# Side-chain substitutions in a minibinder against a DUF3597 domain

The starting design is a 70-residue helical minibinder that lays its first helix across a DUF3597 domain-containing protein from Gammaproteobacteria. All structures and binding outcomes here are predictions, with no laboratory measurement behind them.

Target sequence: MSLFNSILEKLGIGSSTAAEVPVAGQPASAAAIPVVDVVTKLEGLAASHAEKLNWKASIVDLLKLLGLDSSLTARKELAAELGCPAQQMGDSAQMNVWLHKTVLQKLAQNGGNIPQDLMN

Starting binder sequence: DIIKRRTLKTLRDMEYDVDNILQYIYIQLMKLKDEGKEGSDEYIGLAIAKARLDIVLKIIVDSYKYVASQ

Modelled complex:
């Protein structure tokens, strides 16, 4: 199971039943995937979490908030899965910044509603 | 085996803190670079701090792997 799919599952994205919004006289040819408010979901998780986690700026904290492995080893695997350029893989900080941005962008592409300013 | 568990927890906590500090420093370096301040004392000081902590992070990660394999 891919680590990115684990993120989707923790947020409830990608388990959708096709949701149709009827338009008078025209059924949708492809079902719209329900949009998940990622910020609301993550803020709810953060409110119940024992530690204050800076998930808006830190991929380490984002993974920890979701109950996923946040170790450097796990983040390297996720970065490789998502196609992190080799030049950024050798520096954990560069990799983490790339990874945080990329995960949020891919969540938005897969049915997450994420404010643009979090994705830069 | 209590010592092993305490050591691994300490190393994981250190990895977490250092990794987050490094990410913060890198973000500040990128902001300064975007502002044209790559030659400033602030940029140079942060770049040196990052380089030192990169070494610390490697030591922490390598130490964790060693202790975990014992």
């Amino acid at each position: 199971m891919s680590l990115f799919n684990s993120i989707l599952e923790k947020l409830g994205i990608g388990s959708s039943t096709a949701a149709e919004v009827p338009v008078a006289g025209q059924p949708a040819s492809a079902a719209a995937i329900p949009v998940v408010d990622v910020v609301t979901k993550l803020e709810g998780l953060a409110a119940s979490h024992a530690e204050k986690l800076n998930w808006k700026a830190s991929i380490v904290d984002l993974l920890k908030l979701l109950g996923l492995d946040s170790s450097l080893t796990a983040r390297k695997e996720l970065a490789a899965e998502l196609g992190c350029p080799a030049q950024q893989m050798g520096d954990s900080a560069q990799m983490n910044v790339w990874l945080h941005k990329t995960v949020l962008q891919k969540l938005a592409q897969n049915g997450g509603n994420i404010p643009q300013d979090l994705m830069n | 085996d209590i010592i092993k568990r305490r050591t691994l927890k300490t190393l994981r906590d250190m990895e977490y803190d250092v990794d987050n500090i490094l990410q913060y420093i890198y973000i500040q370096l990128m902001k300064l670079k975007d502002e044209g301040k790559e030659g400033s004392d602030e940029y140079i000081g942060l770049a040196i701090a990052k380089a030192r902590l990169d070494i610390v992070l490697k030591i922490i990660v390598d130490s964790y792997k060693y202790v975990a394999s014992q």

At one end of the interface, binder Arg12, Glu15 and Tyr16 meet the target around Val60, Lys64, Ser71 and Leu72. The middle is polar: binder Glu15 and Asp19 form salt bridges with target Arg75, while binder Asn20 and Gln23 hydrogen-bond to the target loop containing Ala57 and Ser58. Farther along, binder Tyr26, Ile27 and Met30 gather around target Val97. From the second helix, binder Lys50 pairs with target Asp91, which also lies near the like-charged binder Asp54.

Each round modifies the baseline, meaning the best design so far.

## Round 1: Glu15Gln, Asp19Leu and Leu22Phe

With Glu15Gln, Asp19Leu and Leu22Phe in its first helix, the binder is predicted to bind far more weakly. The substitutions remove the acids that pair with target Arg75 and enlarge a residue that only grazes target Ser92 and Ala93. Lost polar pairing is a plausible cause, but the variant cannot be placed reliably and the effects cannot be separated. The starting design remains the baseline.

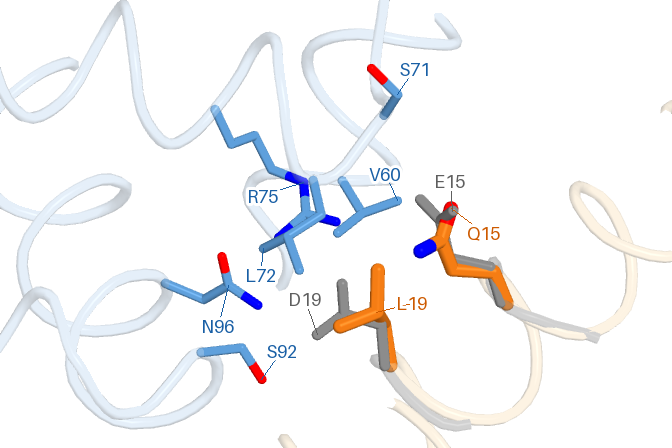
Asp19Leu and Glu15Gln are overlaid on the earlier pose, with old side chains in gray, new ones in orange, and target residues including Leu72, Arg75 and Asn96 in blue. Each close-up shows one of several predicted models, with close polar atoms joined by dashes; the text goes by what most predictions agree on, which may be fewer bonds.

## Round 2: Arg12Glu, Gln23Thr and Asp54Lys

Predicted affinity falls with Arg12Glu, Gln23Thr and Asp54Lys, and the set is dropped. Lysine at binder position 54 might relieve repulsion from target Asp91, whereas threonine may be too short to replace the hydrogen bond from binder Gln23 to the backbone of target Ala57. Without a dependable model of the complex, neither idea can be checked.

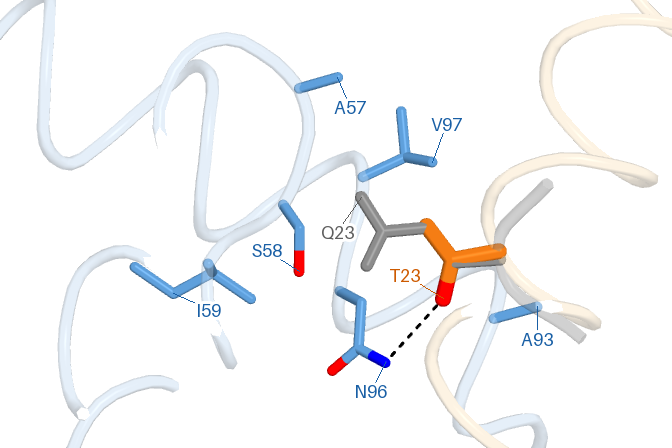
Gln23Thr is shown beside target Ala57, Ser58 and Asn96.

## Round 3: Tyr16Leu

Tyr16Leu is computed to be favorable and enters the baseline. The tyrosine rests against target Val60, Asp61 and Lys64 and hydrogen-bonds to Asp61. Leucine gives up Asp61, keeps Val60 and Lys64, and adds target Ser70, while binder Asn20 now also touches Val60. The smaller side chain may let the helix settle better, outweighing the lost hydrogen bond.

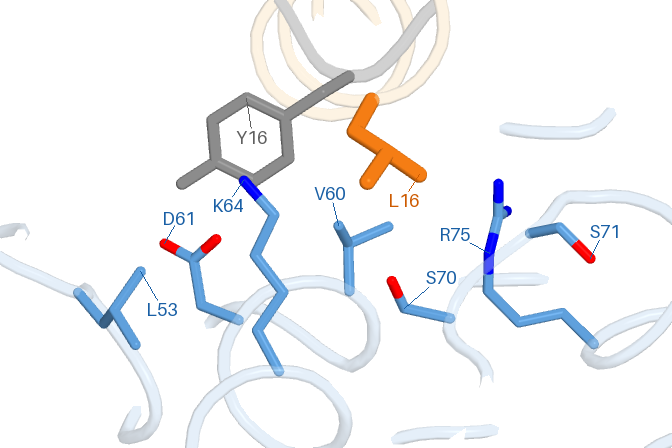
Tyr16Leu is shown among target Val60, Asp61, Lys64 and Ser70.

## Round 4: Asp19His, Asn20Leu and Val61Tyr

The combination of Asp19His, Asn20Leu and Val61Tyr is predicted to be severely damaging and is not kept. In the baseline, binder Asp19 links target Arg75, Ser92 and Asn96, and binder Asn20 hydrogen-bonds to target Ser58 and Asp61. Histidine lacks the negative charge, and a leucine side chain cannot hydrogen-bond. Tyrosine adds bulk where the second helix brushes target Leu72. Any of these could matter, and the variant has no well-defined placement.

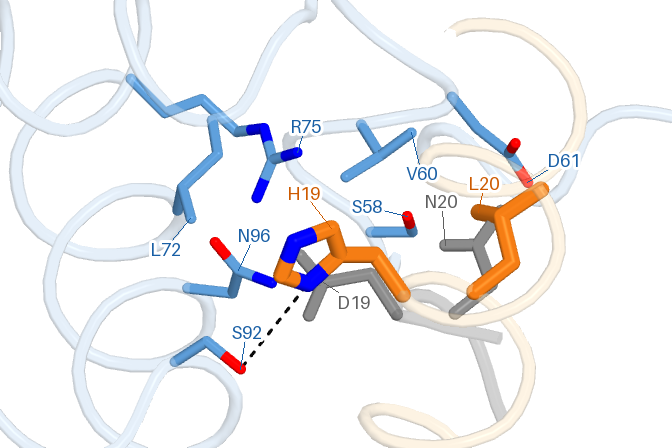
Asp19His and Asn20Leu appear with target Ser58, Asp61, Arg75 and Asn96.

## Round 5: Glu15Leu, Asn20Lys and Lys50Met

Glu15Leu, Asn20Lys and Lys50Met together lower predicted affinity sharply, so the baseline stands. Leucine and methionine cannot maintain the salt bridges to target Arg75 and Asp91, and a long lysine replaces the compact amide beside target Ser58, Val60 and Asp61. The modelled complex is too uncertain to show which change matters most.

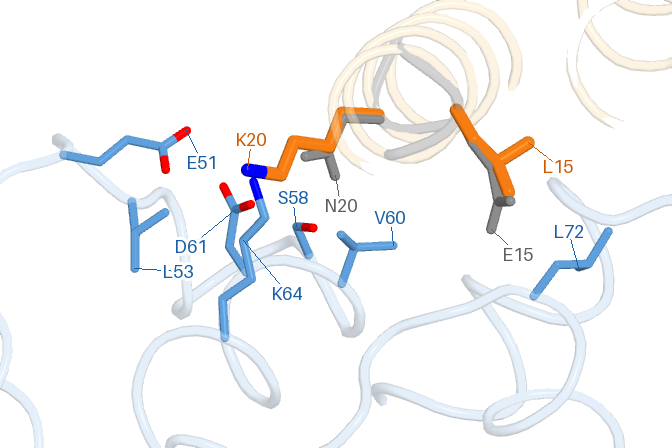
Glu15Leu and Asn20Lys are superimposed on the earlier pose near target Ser58, Asp61 and Leu72.

## Round 6: Asp19Thr

The Asp19Thr variant is predicted to bind more weakly and is set aside. The salt bridge to target Arg75 becomes a hydrogen bond, and the bonds to target Ser92 and Asn96 disappear. Threonine gains contact with target Val60, as does binder Val61 with target Leu72, but this nonpolar packing apparently does not repay the polar losses.

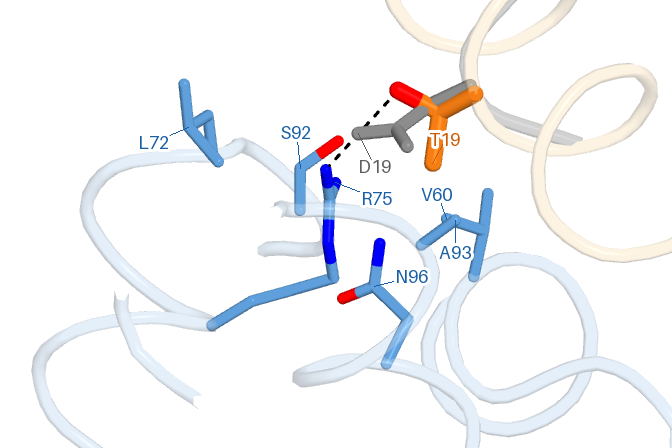
Asp19Thr is shown with target Val60, Arg75, Ser92 and Asn96.

## Round 7: Arg12Asn

With Arg12Asn, predicted affinity rises, and the substitution is carried forward. Arginine lies against target Ser71 at the edge of the interface, whereas asparagine hardly reaches it. Binder Glu15 trades its hydrogen bond to the backbone of target Leu72 for packing against that residue, and binder Leu16 loses touch with target Lys64. These shifts do not clearly explain the gain.

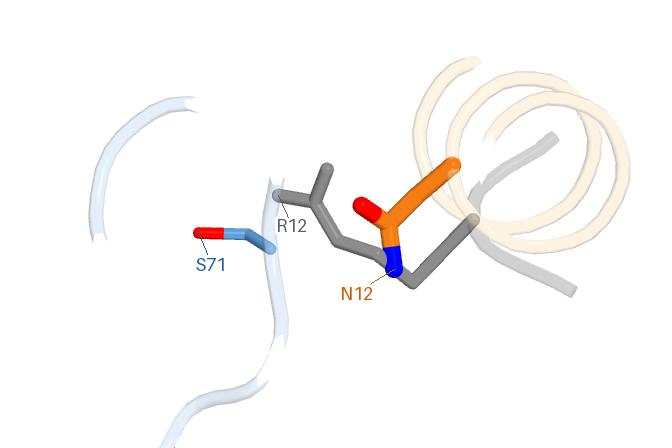
Arg12Asn is shown next to target Ser71.

## Round 8: Lys50Gly

Lys50Gly is computed to be highly unfavorable, leaving the baseline unchanged. It removes the second helix's salt bridge to target Asp91, and no reliable binding arrangement emerges. Glycine also tends to destabilize helices, so the penalty may reflect a looser binder as well as the missing charge pair.

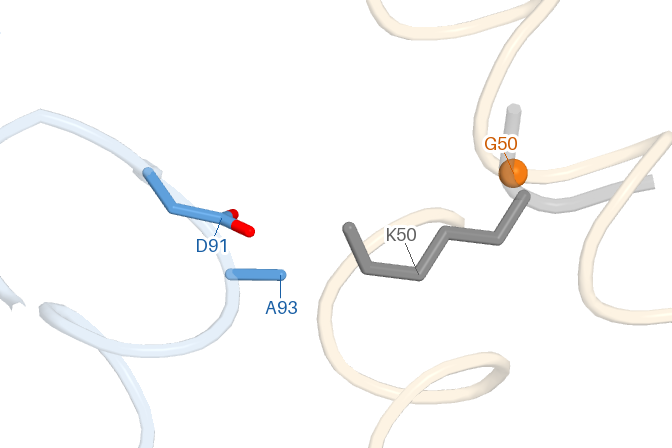
Lys50Gly appears opposite target Asp91 and Ala93.

## Round 9: Asp19Ser

Asp19Ser is predicted to be tolerated, with little change either way, and the baseline keeps aspartate. Serine hydrogen-bonds to target Arg75 and Ser92 but not Asn96, while binder Val61 comes against target Leu72. A negative charge is therefore not indispensable here. Being small and unbranched, serine may orient its hydroxyl more easily than threonine does.

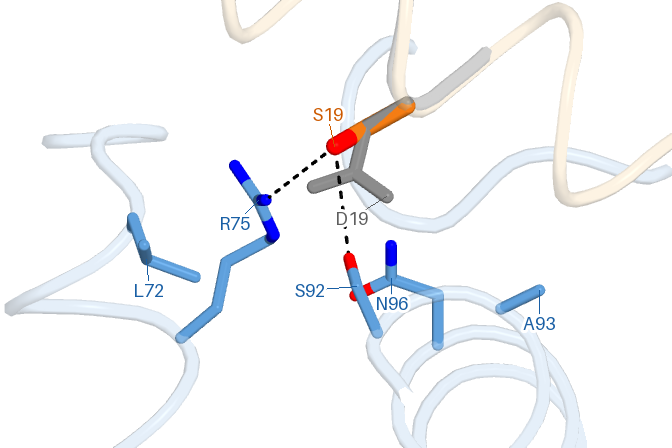
Asp19Ser is shown with target Arg75, Ser92 and Asn96.

## Round 10: Asp1Ser, Tyr26Phe and Ile27Thr

The variant carrying Asp1Ser, Tyr26Phe and Ile27Thr is predicted to bind more tightly and becomes the baseline. Binder position 1 has no lasting contact with the target in either form. Phenylalanine covers target Ala93, Gln94 and Val97 just as tyrosine does, while threonine largely gives up isoleucine's contact with Val97. Binder Gln23 gains a hydrogen bond to the backbone of target Ile59. That bond may contribute, but this round cannot credit any single substitution.

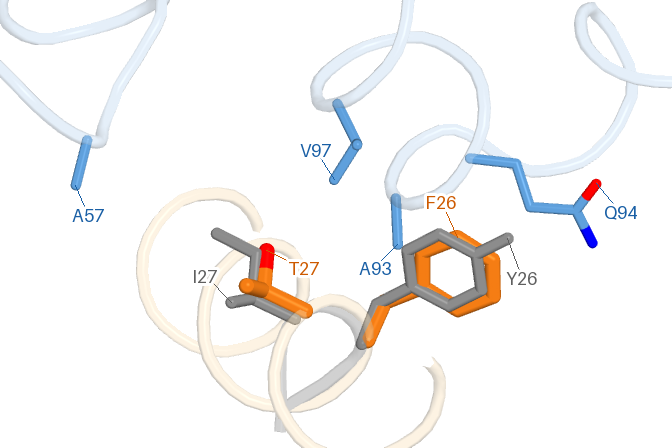
Tyr26Phe and Ile27Thr are shown near target Ala93, Gln94 and Val97.

## Round 11: Gln23Glu

Predicted affinity falls steeply with Gln23Glu, so glutamine stays. Its amide hydrogen-bonds to the backbone at target Ala57 and Ile59. Glutamate retains the Ile59 bond and lies against target Ser58 and Asn96, but loses the Ala57 bond and the contact with target Val97. Glutamine can both donate and accept hydrogen bonds, whereas a carboxylate only accepts, which probably suits this stretch of backbone poorly.

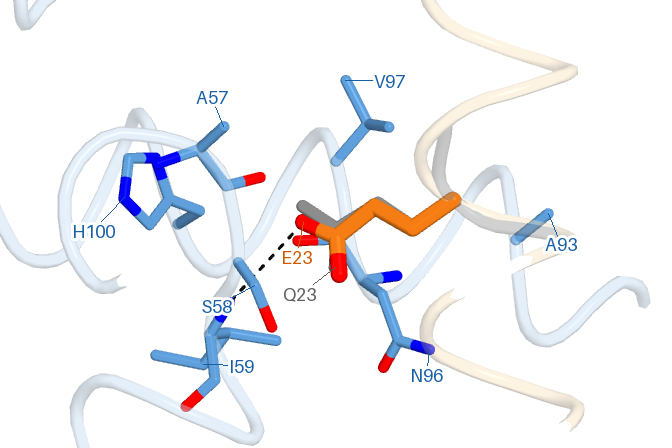
Gln23Glu appears among target Ala57, Ser58, Ile59 and Asn96.

## Round 12: Leu16Arg

Leu16Arg is predicted to be very damaging and is discarded. Arginine keeps leucine's contact with target Val60 and forms salt bridges with target Glu51 and Asp61. However, it leaves target Ser70 and brings positive charge close to target Lys64, and binder Gln23 loses its bond to target Ile59. Repulsion and a disturbed fit seem to cost more than the new salt bridges supply.

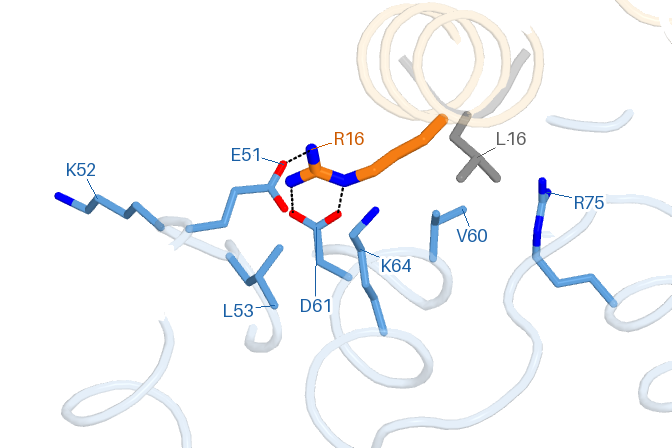
Leu16Arg is shown with target Glu51, Val60, Asp61 and Lys64.

## Round 13: Leu16Glu

Leu16Glu leaves predicted affinity about level, and leucine is retained. Glutamate preserves the packing against target Val60 and Ser70, pairs with target Lys64, and hydrogen-bonds to Ser70 and the backbone of target Ser71. Binder Gln23 also picks up contact with target Ser58. The added interactions may only just offset the cost of stripping water from a charged group.

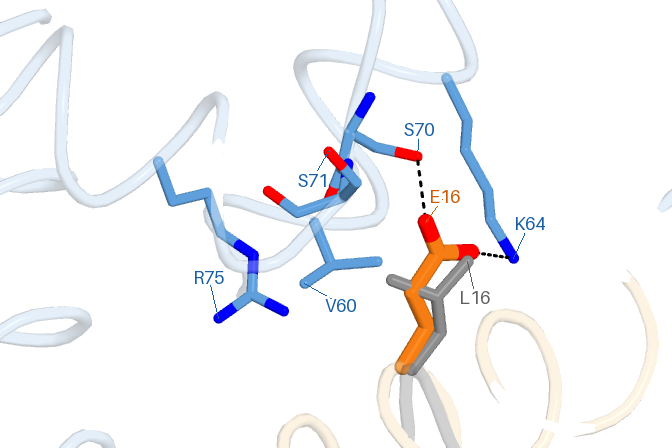
Leu16Glu is shown beside target Val60, Lys64, Ser70 and Ser71.

## Round 14: Asp19Asn

Asp19Asn is computed to be strongly unfavorable and is not adopted. Asparagine has nearly the shape of aspartate and still reaches target Arg75, Ser92 and Asn96, but a hydrogen bond replaces the salt bridge. Charge loss cannot be the whole explanation, since neutral serine is tolerated in an earlier baseline. Perhaps a group this large pays its way here only when it also balances the arginine's charge.

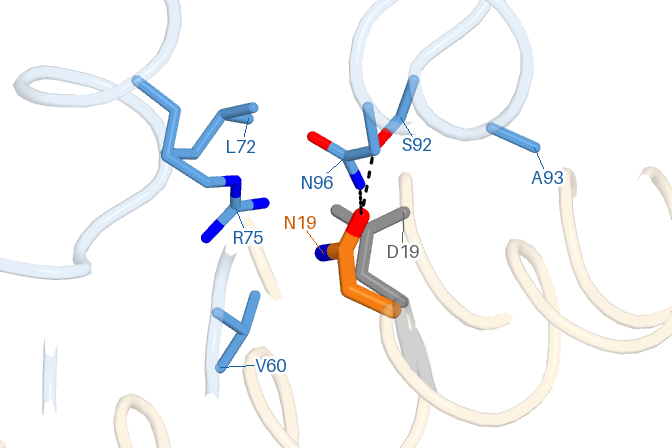
Asp19Asn appears with target Arg75, Ser92 and Asn96.

## Round 15: Asp19Gln

With Asp19Gln, the binder is predicted to bind much more weakly, and aspartate again stays. Glutamine maintains hydrogen bonds to target Ser92 and Asn96 but merely leans against target Arg75. Packing is also lost between binder Glu15 and target Leu72, and between binder Leu16 and target Ser70. The longer neutral side chain may be nudging this part of the helix away.

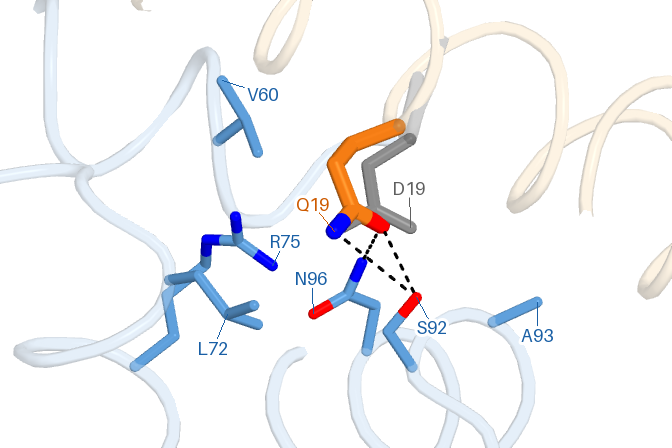
Asp19Gln is shown among target Leu72, Arg75, Ser92 and Asn96.

## Round 16: Phe26Tyr

The reversion Phe26Tyr is predicted to be roughly neutral, so the baseline keeps phenylalanine. Either ring sits on target Ala93, Gln94 and Val97, and the hydroxyl seems to matter little. This suggests that the gain in round 10 owes more to Asp1Ser, Ile27Thr or both.

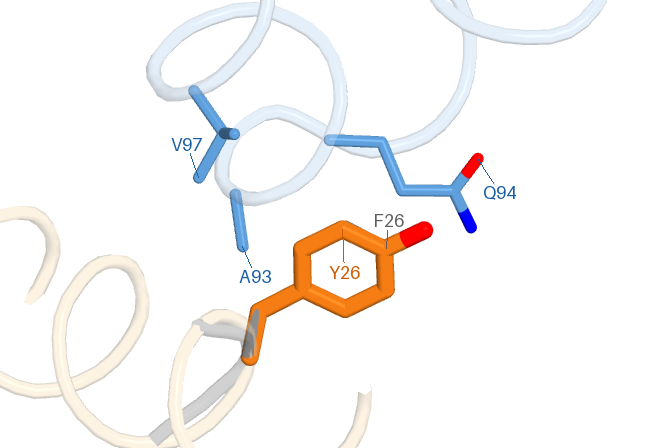
Phe26Tyr is shown against target Ala93, Gln94 and Val97.

## Round 17: Leu16Tyr, Asp19Ser and Thr27Ile

Combining Leu16Tyr, Asp19Ser and Thr27Ile brings a large fall in predicted affinity, and none is kept. Tyrosine touches target Val60 and Lys64 but not Ser70, serine bonds only to target Arg75, and isoleucine regains target Val97. Binder Gln23 loses its bond to target Ile59. The reversions undo parts of earlier gains, and serine's tolerance may depend on its neighbors, but the individual shares are unknown.

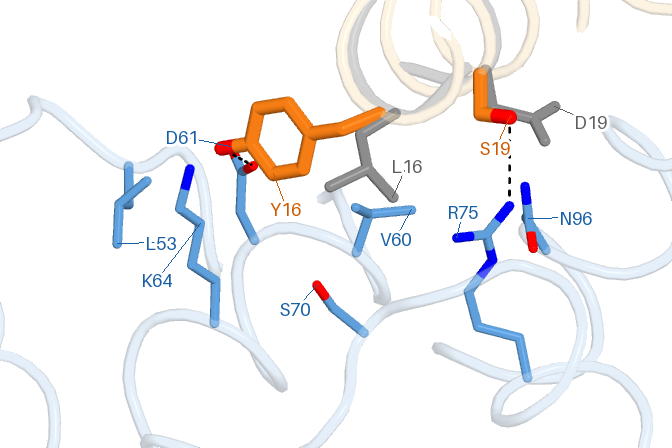
Leu16Tyr and Asp19Ser appear with target Val60, Lys64, Ser70 and Arg75.

## Round 18: Asp19Trp

Asp19Trp is predicted to be highly damaging and is rejected. The variant has no trustworthy position on the target, so its contacts are unknown. A bulky indole probably cannot fit where aspartate sits among target Arg75, Ser92 and Asn96.

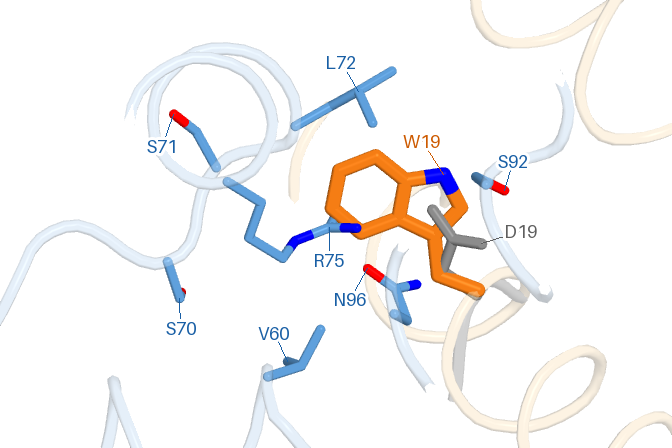
Asp19Trp is overlaid on the earlier pose near target Leu72, Arg75, Ser92 and Asn96.

## The resulting design

The best design is the baseline from round 10, carrying Asp1Ser, Arg12Asn, Tyr16Leu, Tyr26Phe and Ile27Thr. It is predicted to bind far more tightly than the starting design, and its interface is modelled with confidence.

Final binder sequence: SIIKRRTLKTLNDMELDVDNILQYIFTQLMKLKDEGKEGSDEYIGLAIAKARLDIVLKIIVDSYKYVASQ

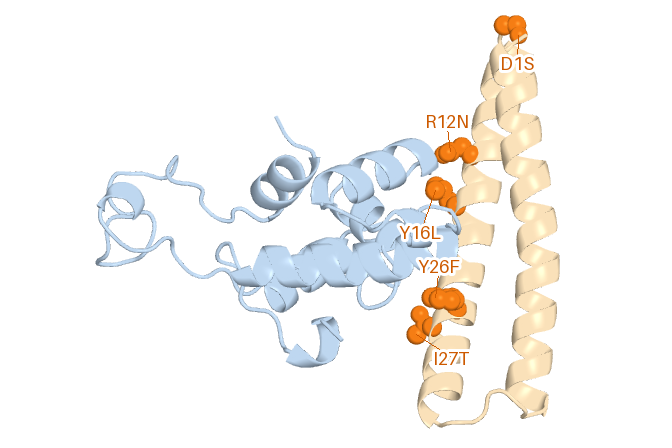
The whole final complex shows the target in pale blue and the binder in pale orange, with side chains that differ from the start as orange spheres.

## What this target wants from a binder

The predictions favor a helix with a closely fitted polar center. Binder position 19 suits aspartate, facing target Arg75, Ser92 and Asn96. Serine is tolerated as a lone substitution, but threonine is disfavored, and asparagine, glutamine and tryptophan strongly so. Binder position 23 favors glutamine's amide over an acid against the target backbone. Binder Glu15 and Asn20 extend this network and appear worth keeping, although they are changed only in combinations. On the second helix, Lys50 opposite target Asp91 is much preferred to glycine.

On one flank, binder position 16 favors leucine or glutamate against target Val60 and Ser70, rather than tyrosine or especially arginine, and position 12 favors asparagine over arginine. On the other, phenylalanine or tyrosine at binder position 26 covers target Val97 alongside the unvaried binder Met30, and position 27 does not appear to need a large nonpolar group. Overall, the predictions argue against bulk in the polar center, positive charge beside target Lys64, and the assumption that added contacts make a better design.